# Reshaping an antibody Fv against a barstar domain protein

The target is a barstar (barnase inhibitor) domain-containing protein from Bacillota, possibly a single domain of it: MEERQIVLDFTGCKYITEVHWRIRDTFHFPGFYGENLDALWDMGCDYIGSWKPETTTAIIIRGVYQLPKDIREYFLDKIMGVFYDIENFYKDFKIKVRFKIKD

The starting binder is an antibody Fv: VH: QVQLVESGGGVVQPGGSLRLSCAASGFTFSNYSNHWVRQVPGKGLEWVAIITAYEDNTYYADSVQGRFTISRDNSKKTLFLRMNSLRAEDTAVYYCAKGERRGRGFDYWGQGTLVTVSS VL: DIQMTQSPSTLSASVGDRVTITCRASQGIYDYLAWYQQKPGKAPKLLIYKAFNLESGVPSRFSGSGSGTEFTLTITSLQPEDFATYYCQQYDYPSTFGQGTKVEIK

This is the structural model for those sequences.
Amino acid sequence: MEERQIVLDFTGCKYITEVHWRIRDTFHFPGFYGENLDALWDMGCDYIGSWKPETTTAIIIRGVYQLPKDIREYFLDKIMGVFYDIENFYKDFKIKVRFKIKD
Amino acid sequence: QVQLVESGGGVVQPGGSLRLSCAASGFTFSNYSNHWVRQVPGKGLEWVAIITAYEDNTYYADSVQGRFTISRDNSKKTLFLRMNSLRAEDTAVYYCAKGERRGRGFDYWGQGTLVTVSS
Amino acid sequence: DIQMTQSPSTLSASVGDRVTITCRASQGIYDYLAWYQQKPGKAPKLLIYKAFNLESGVPSRFSGSGSGTEFTLTITSLQPEDFATYYCQQYDYPSTFGQGTKVEIK
């Protein structure tokens, strides 16, 4: 089983829309991505579910501490909440994902 | 064993009100969108309303906008539909349905509860 | 509202037949379309989500295709349990269903 890393970097983001754009671009979401938590869940699960069976991936998240305070708090509470829900959803599948903040 | 069970259907006069409930089990209720869909006996399906998983946004079919209210109590794993100003055309079997996690669509449905609007 | 038009409304077929049902959207919906099967007295059952993805437990004789405005559900070898009514659904909001296609025994 191979482990790979995908880097999700928010350095330089000043607005929540830019955070969503970094996620969209990193995960290759379609251009109609709705930029909300429901869309993040739907398209995040679709993206991860498209991986090869028996894939293990660490999504390394950087630049969170450098986000403006209100955006950082929203990210840690709400966006990371969705990411952890995705991680838990896939615990019983052959595809495994972990989200790790490394600031 | 996802399970959805509707209740609260019955006979009501035009202009009346009714509240439907849907008891959910077998899944993490707050993590999914929930929907109401209705069907006039012998006719097709009509989507009625949604409450979204993470943002709790609500949207309604034009035919019920302003008269119906979808809500839920995540601690009790219960979905509600409050129906006001009922009309004869609201007569239908009402289903609750769960949104699919890996894409769109409704992967689990209840068995439905009949609402009859009649004088 | 996005209108969903199914054709045909009723289809007579024999066991073993190839059956094709078409669903047309009044405007583009990308691949955000689902197909359901419903038998009398039962709730609908999800067959296909996102235009062509089979729901878990659905037999491989079912397939979906299309994008944009025109979509097709195909049953490659009709079985006795497949005589039912089929609905397409677009799931932008407000969501809409097609009027249904009843598949009957010839």

The target site is mostly helical. It combines acidic residues (Asp38, Asp42, Asp46, Asp85) with hydrophobic ones (Leu37, Trp41, Met43, Val82, Phe89), while Phe32 and Asn36 lie in loops.

Binder residues carry a VH or VL label and are numbered sequentially along each chain; unlabelled residues belong to the target. Each design modifies the best one so far, called the working design. All structures and outcomes here come from prediction, and none has been measured.

## 1. VH N31D + VH R101S

This pair comes out far behind in the prediction. VH Asn31 in CDR-H1 grazes Asp85, and VH Arg101 in CDR-H3 lies against Trp41 and Phe89. The variant cannot be placed reliably, but aspartate may repel Asp85, and serine is probably too short to cover the aromatic rings.

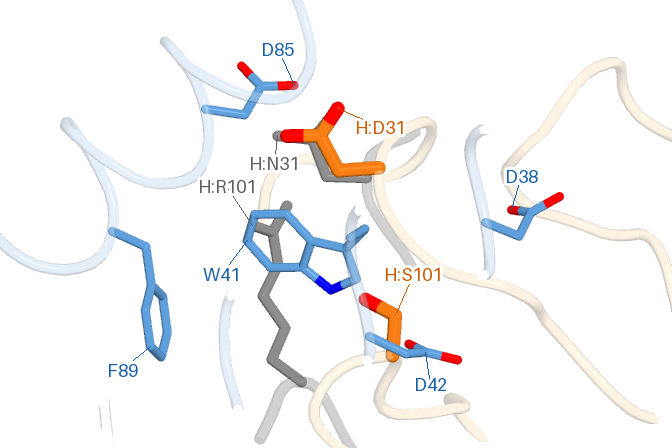
VH R101S and VH N31D overlaid on the earlier pose near Trp41, Asp85 and Phe89, with old side chains gray, new ones orange and target residues blue. Dashes in these pictures mark polar contacts in a single prediction; the text counts only contacts that most of the models share.

## 2. VH R101Y + VL Y30P

These substitutions are expected to hurt. They alter the VH Arg101 contact with Trp41 and Phe89 and remove the CDR-L1 ring of VL Tyr30, which rests on Phe32. With no dependable pose, lost packing is only a possible explanation.

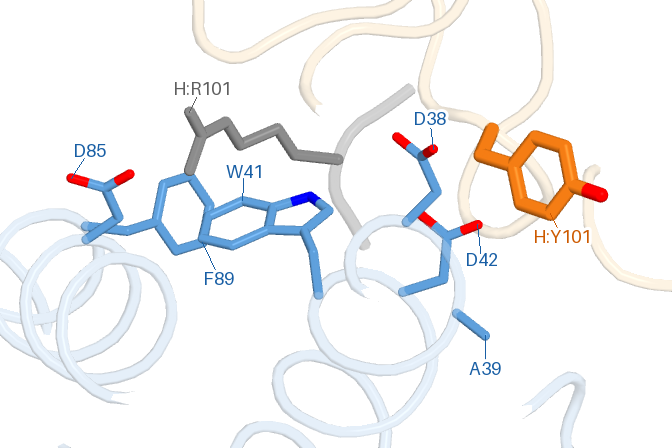
VH R101Y overlaid on the earlier pose near Trp41, Asp42 and Phe89.

## 3. VL Y32L + VL K50N

The prediction puts this design far behind. In the working design, VL Tyr32 touches Phe32 and VL Lys50 in CDR-L2 forms a salt bridge with Asp46. The new arrangement is uncertain, though neutral asparagine cannot preserve that charge pair.

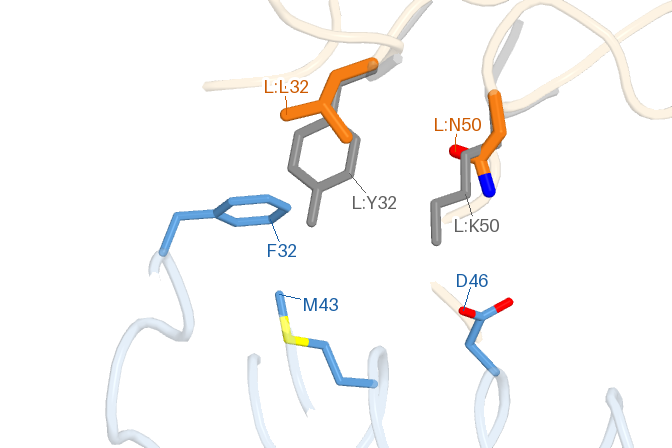
VL Y32L and VL K50N overlaid on the earlier pose near Phe32, Met43 and Asp46.

## 4. VH N31L + VH G105Y

This combination comes out behind. VH Asn31 only skims Asp85, and VH Gly105 in CDR-H3 has no steady target contact. The variant has no trustworthy pose, and the old contacts do not explain the loss.

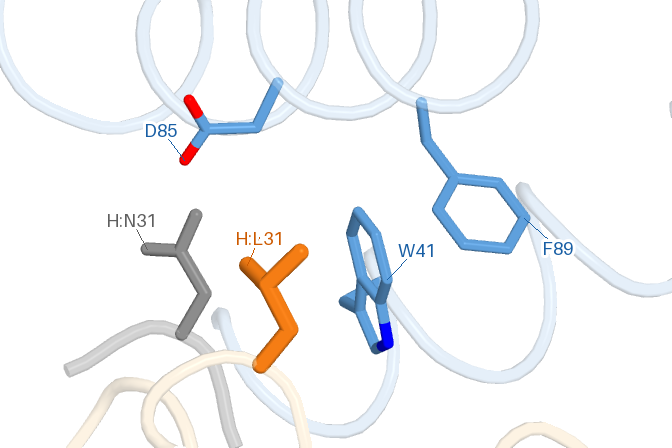
VH N31L beside Trp41, Asp85 and Phe89.

## 5. VH Y32P + VH E55Y

Together, these are expected to hurt. VH Tyr32 brushes Phe89, while VH Glu55 in CDR-H2 fits against Asn36, Leu37 and Asp38 and hydrogen-bonds to the Leu37 backbone. The new pose is unresolved; tyrosine may fit that spot poorly, or proline may distort CDR-H1.

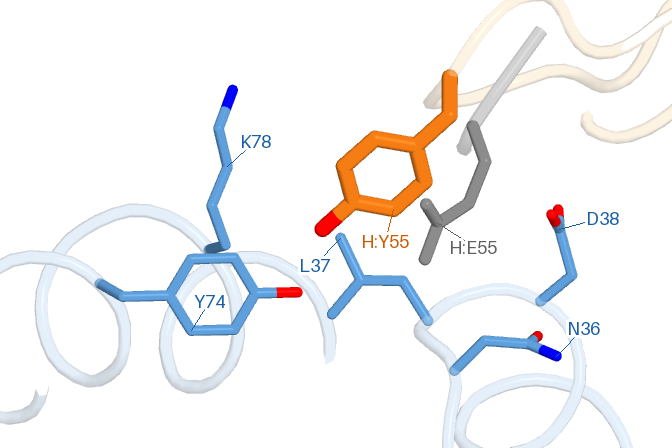
VH E55Y overlaid on the earlier pose near Asn36, Leu37 and Asp38.

## 6. VH A53L + VH Y54F

This design falls behind in the prediction. The VH Ala53 backbone hydrogen-bonds to Asp38. VH Tyr54 nestles against Leu37, Asp38, Trp41 and Val82 and hydrogen-bonds to Asp85. Phenylalanine lacks the hydroxyl for that bond, and leucine might crowd the loop, but no reliable pose confirms either idea.

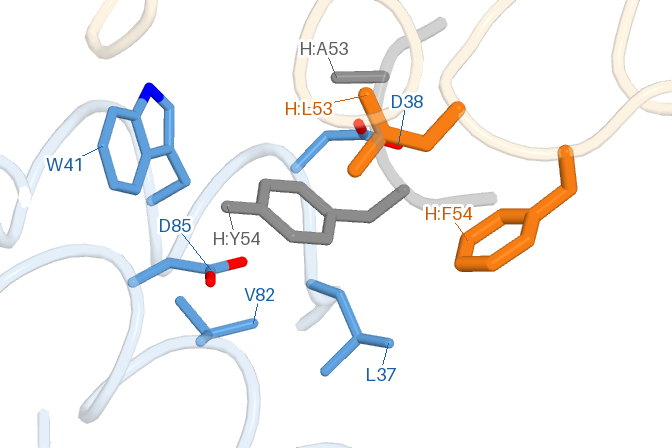
VH Y54F and VH A53L overlaid on the earlier pose near Asp38, Trp41 and Asp85.

## 7. VH Y32I + VH Y54G

The pair is expected to hurt greatly. Glycine removes the whole VH Tyr54 side chain, and isoleucine replaces the ring bordering Phe89. Uncovering Leu37, Trp41 and Val82 is a plausible cost, although the variant's placement is uncertain.

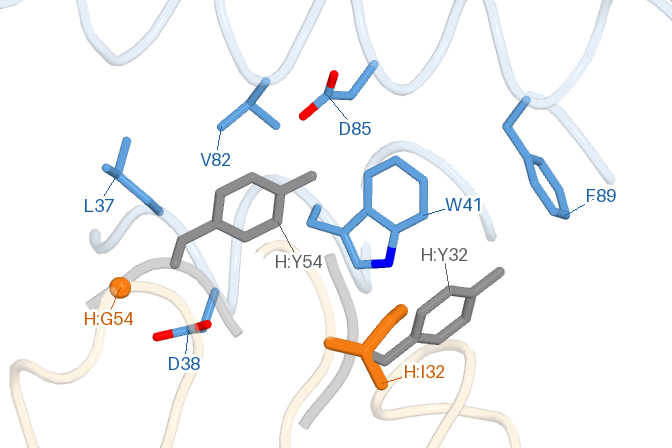
VH Y54G and VH Y32I overlaid on the earlier pose near Leu37, Trp41, Val82 and Phe89.

## 8. VH T52S + VH R104Y

Here the variant comes out behind. VH Thr52 hydrogen-bonds to Asp38, and VH Arg104 forms a salt bridge with Asp42. Serine keeps a hydroxyl, whereas tyrosine gives up the charge. That makes VH R104Y the likelier cause, though there is no firm pose to check.

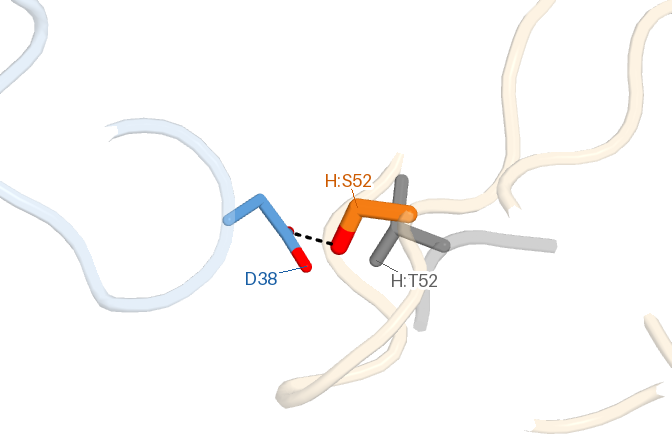
VH T52S beside Asp38.

## 9. VH E55P + VL K50R

This design lands far behind in the prediction. VH Glu55 makes a backbone hydrogen bond to Asp38, which proline, lacking an amide hydrogen, could break. Arginine keeps the charge of VL Lys50 but may meet Asp46 differently. The pose is too uncertain to tell.

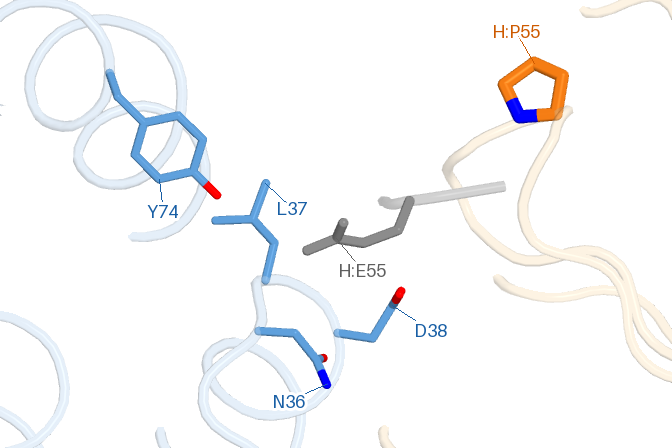
VH E55P overlaid on the earlier pose near Asn36, Leu37 and Asp38.

## 10. VH Y54R + VH E55W

Changing these neighbours is expected to hurt, so the starting Fv remains the working design. Both original residues hold Leu37 and Asp38. No convincing pose emerges, perhaps because the long arginine and bulky tryptophan cannot reproduce that fit.

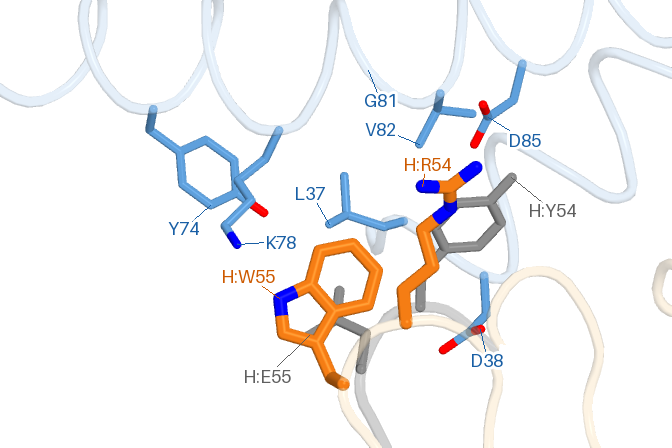
VH E55W and VH Y54R overlaid on the earlier pose near Leu37, Asp38, Val82 and Asp85.

## 11. VH S33Y + VH T52S

This pair comes out ahead and becomes the working design. VH Ser33 has no steady contact, but tyrosine reaches Asp38 and Asp42 and hydrogen-bonds to the latter. VH Ser52 preserves threonine's bond to Asp38.

Elsewhere, VH Glu100 meets Phe89 and VH Arg101 meets Cys45. A close approach of like charges between VH Glu55 and Asp38 eases, while VL Tyr30 and VL Tyr32 leave Phe32. The added reach of tyrosine may explain the gain, but neither substitution is tested alone.

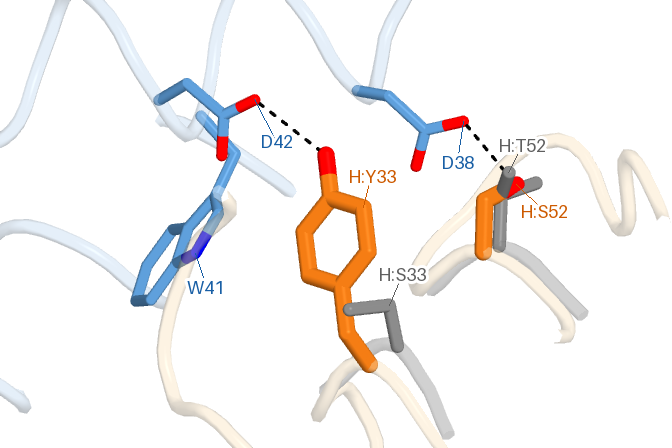
VH S33Y and VH T52S beside Asp38, Trp41 and Asp42.

## 12. VH S30R + VH A53P

These substitutions are expected to help, and both carry forward. Unlike VH Ser30, arginine just reaches Asp85, bringing a complementary charge. VH Pro53 rests against Asp38 in place of alanine's backbone hydrogen bond and may stiffen CDR-H2. VH Asn31 gains packing and a backbone hydrogen bond with Trp41, while VH Tyr33 stops leaning on Asp38.

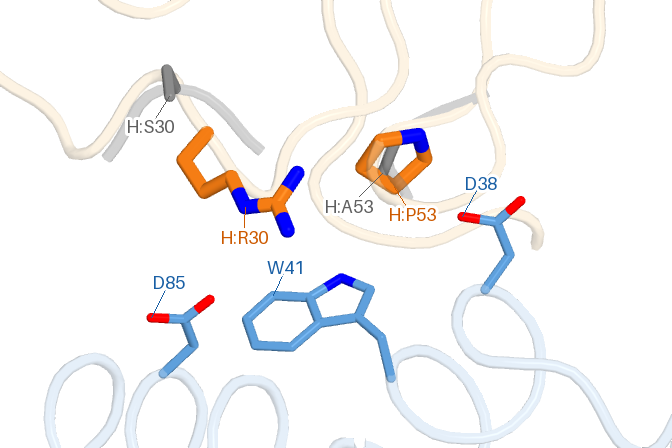
VH A53P and VH S30R beside Asp38, Trp41 and Asp85.

## 13. VH N31L + VH E100L

The prediction places this pair ahead, and it joins the working design. Both positions keep their backbone hydrogen bonds to Trp41. VH Leu31 extends its packing from Trp41 to Asp85, and VH Leu100 covers Trp41 as well as Phe89.

Leucines probably suit this aromatic patch better than polar side chains do. VH N31L also appears in design 4, which falls behind, so the partner substitution or the surrounding sequence seems to matter.

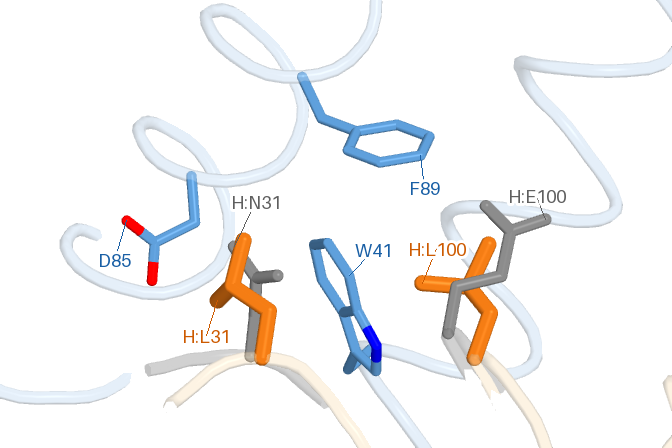
VH N31L and VH E100L beside Trp41, Asp85 and Phe89.

## 14. VH D56L + VL Y93S

This combination is expected to help and is kept. VH Asp56 has no steady contact and its replacement only grazes Asp38. VL position 93, in CDR-L3, has none before or after.

Nearby, VH Tyr33 switches from Asp42 to a hydrogen bond with the Asp38 backbone, VH Ser52 takes over packing against Asp38 from VH Pro53, and VH Tyr32 settles onto Phe89. Removing a negative charge near an acidic surface may contribute, but the direct contacts explain little.

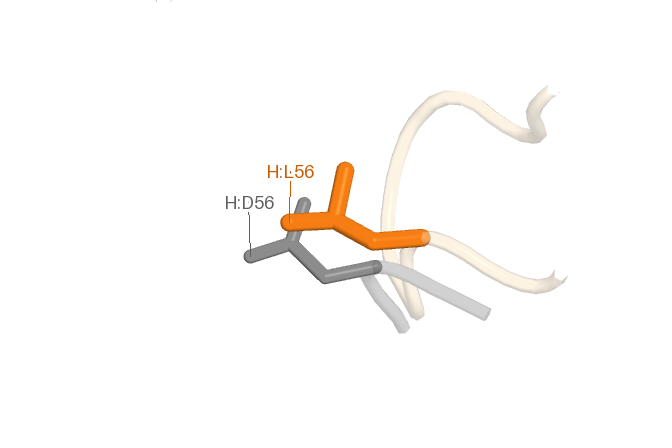
VH D56L, with no target residue close enough to be drawn.

## 15. VH R101K + VH R104Y

The variant comes out behind the working design. By now VH Arg101 lies against Asp42, and VH Arg104 has no steady contact. Lysine keeps Asp42 and adds Cys45 and a salt bridge to Asp46, which the new tyrosine brushes. However, the contacts that VH Tyr32, VH Tyr33 and VH Ser52 gain in design 14 revert, possibly outweighing the new bridge.

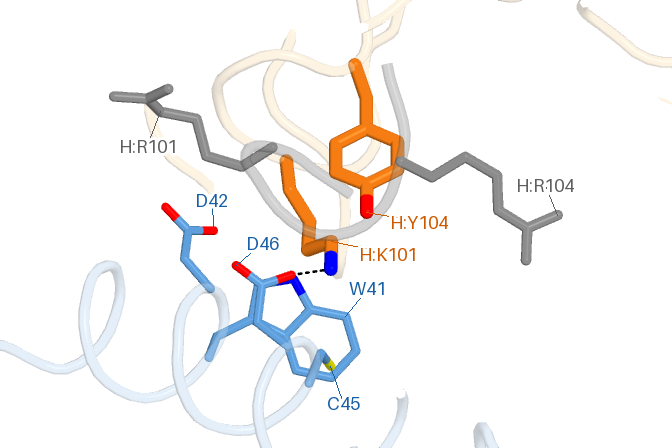
VH R101K and VH R104Y beside Asp42, Cys45 and Asp46.

## 16. VH R101K + VL P94G

This pairing is expected to hurt. Lysine again bridges to Asp46, while neither residue at VL position 94 makes steady contact. VH Tyr32 leaves Phe89, VH Tyr33 returns to Asp42, and VH Leu31 loses its hydrogen bond to Trp41. Two losses sharing VH R101K suggest, without proving, that arginine better supports the surrounding contacts.

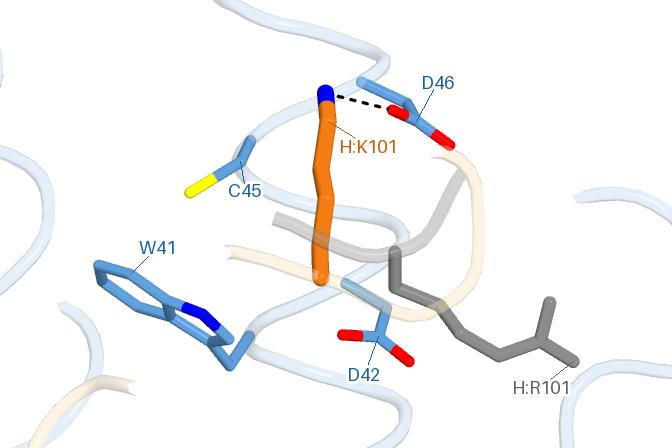
VH R101K beside Trp41, Asp42, Cys45 and Asp46.

## 17. VH L31F + VL Y32K

In the prediction, this design drops far behind. Phenylalanine retains the VH Leu31 contacts and adds Phe89, although VH Tyr32 loses that residue. VL Tyr32 now lies against Asp46 and hydrogen-bonds to it, whereas lysine makes no steady contact. Positive charge alone appears a poor replacement for a well-placed ring, though phenylalanine may share the blame.

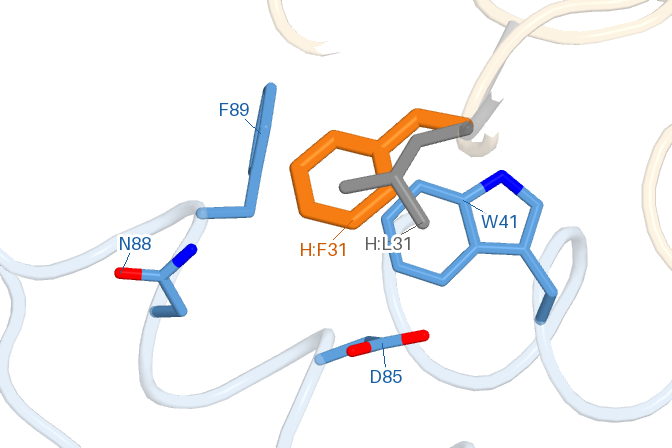
VH L31F beside Trp41, Asp85, Asn88 and Phe89.

## 18. VH Y54I + VH R102K

These substitutions are expected to hurt severely. Isoleucine still touches Leu37 and Trp41 but loses tyrosine's packing with Asp38 and Val82 and its bond to Asp85. VH Arg102 now spans Phe32, Asp42 and Met43, with a salt bridge to Asp42. Lysine keeps only packing and a backbone hydrogen bond with Asp42. Either loss could matter.

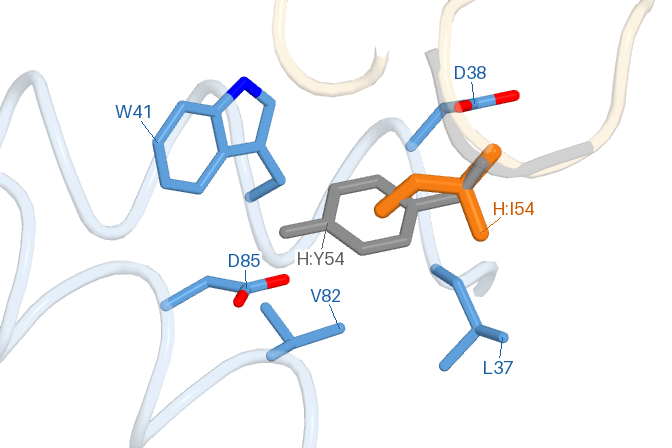
VH Y54I beside Leu37, Asp38, Trp41, Val82 and Asp85.

## The resulting Fv and what the target wants

Design 14 is the best overall and comes out far ahead of the start, with a confidently predicted interface. It carries VH S30R + N31L + S33Y + T52S + A53P + D56L + E100L, together with VL Y93S.

Its sequence is: VH: QVQLVESGGGVVQPGGSLRLSCAASGFTFRLYYNHWVRQVPGKGLEWVAIISPYELNTYYADSVQGRFTISRDNSKKTLFLRMNSLRAEDTAVYYCAKGLRRGRGFDYWGQGTLVTVSS VL: DIQMTQSPSTLSASVGDRVTITCRASQGIYDYLAWYQQKPGKAPKLLIYKAFNLESGVPSRFSGSGSGTEFTLTITSLQPEDFATYYCQQYDSPSTFGQGTKVEIK

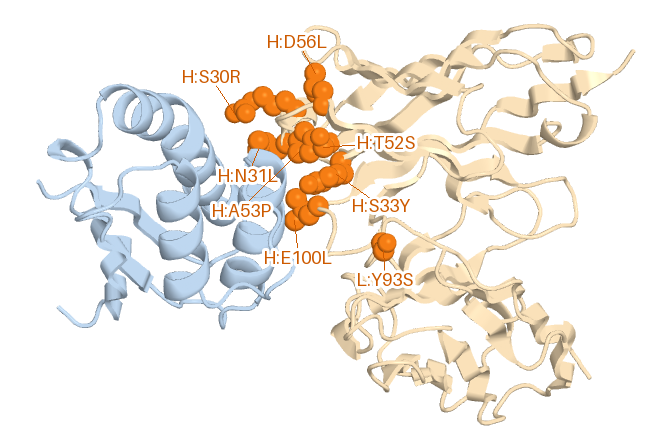
The whole final complex, with the target pale blue, the binder pale orange and side chains that differ from the start as orange spheres.

The predictions favor a binder that covers the hydrophobic residues while offering hydrogen bonds and well-placed positive charges to the aspartates. In CDR-H2, VH Tyr54 provides both a ring for Leu37, Trp41 and Val82 and a hydroxyl for Asp85. A small hydroxyl side chain at VH 52 bonds to Asp38. VH Glu55 holds Asn36 through Asp38, despite again lying close to the Asp38 charge in the final model.

Around Trp41 and Phe89, the favored residues are VH Leu31, VH Leu100 and VH Tyr32, with VH Tyr33 reaching the Asp38 backbone. The salt bridges pair VH Arg30 with Asp85, VH Arg102 with Asp42 and VL Lys50 with Asp46. VH Arg101 also rests on Asp42, while VL Tyr30 covers Phe32 and VL Tyr32 bonds to Asp46.

The predictions disfavor designs that replace VH Tyr54, VH Glu55, VL Lys50 or the contacting tyrosines of CDR-H1 and CDR-L1. They also disfavor those that exchange the CDR-H3 arginines, even for lysine. Because all substitutions come in pairs, these preferences are firmer for the combinations than for any single residue.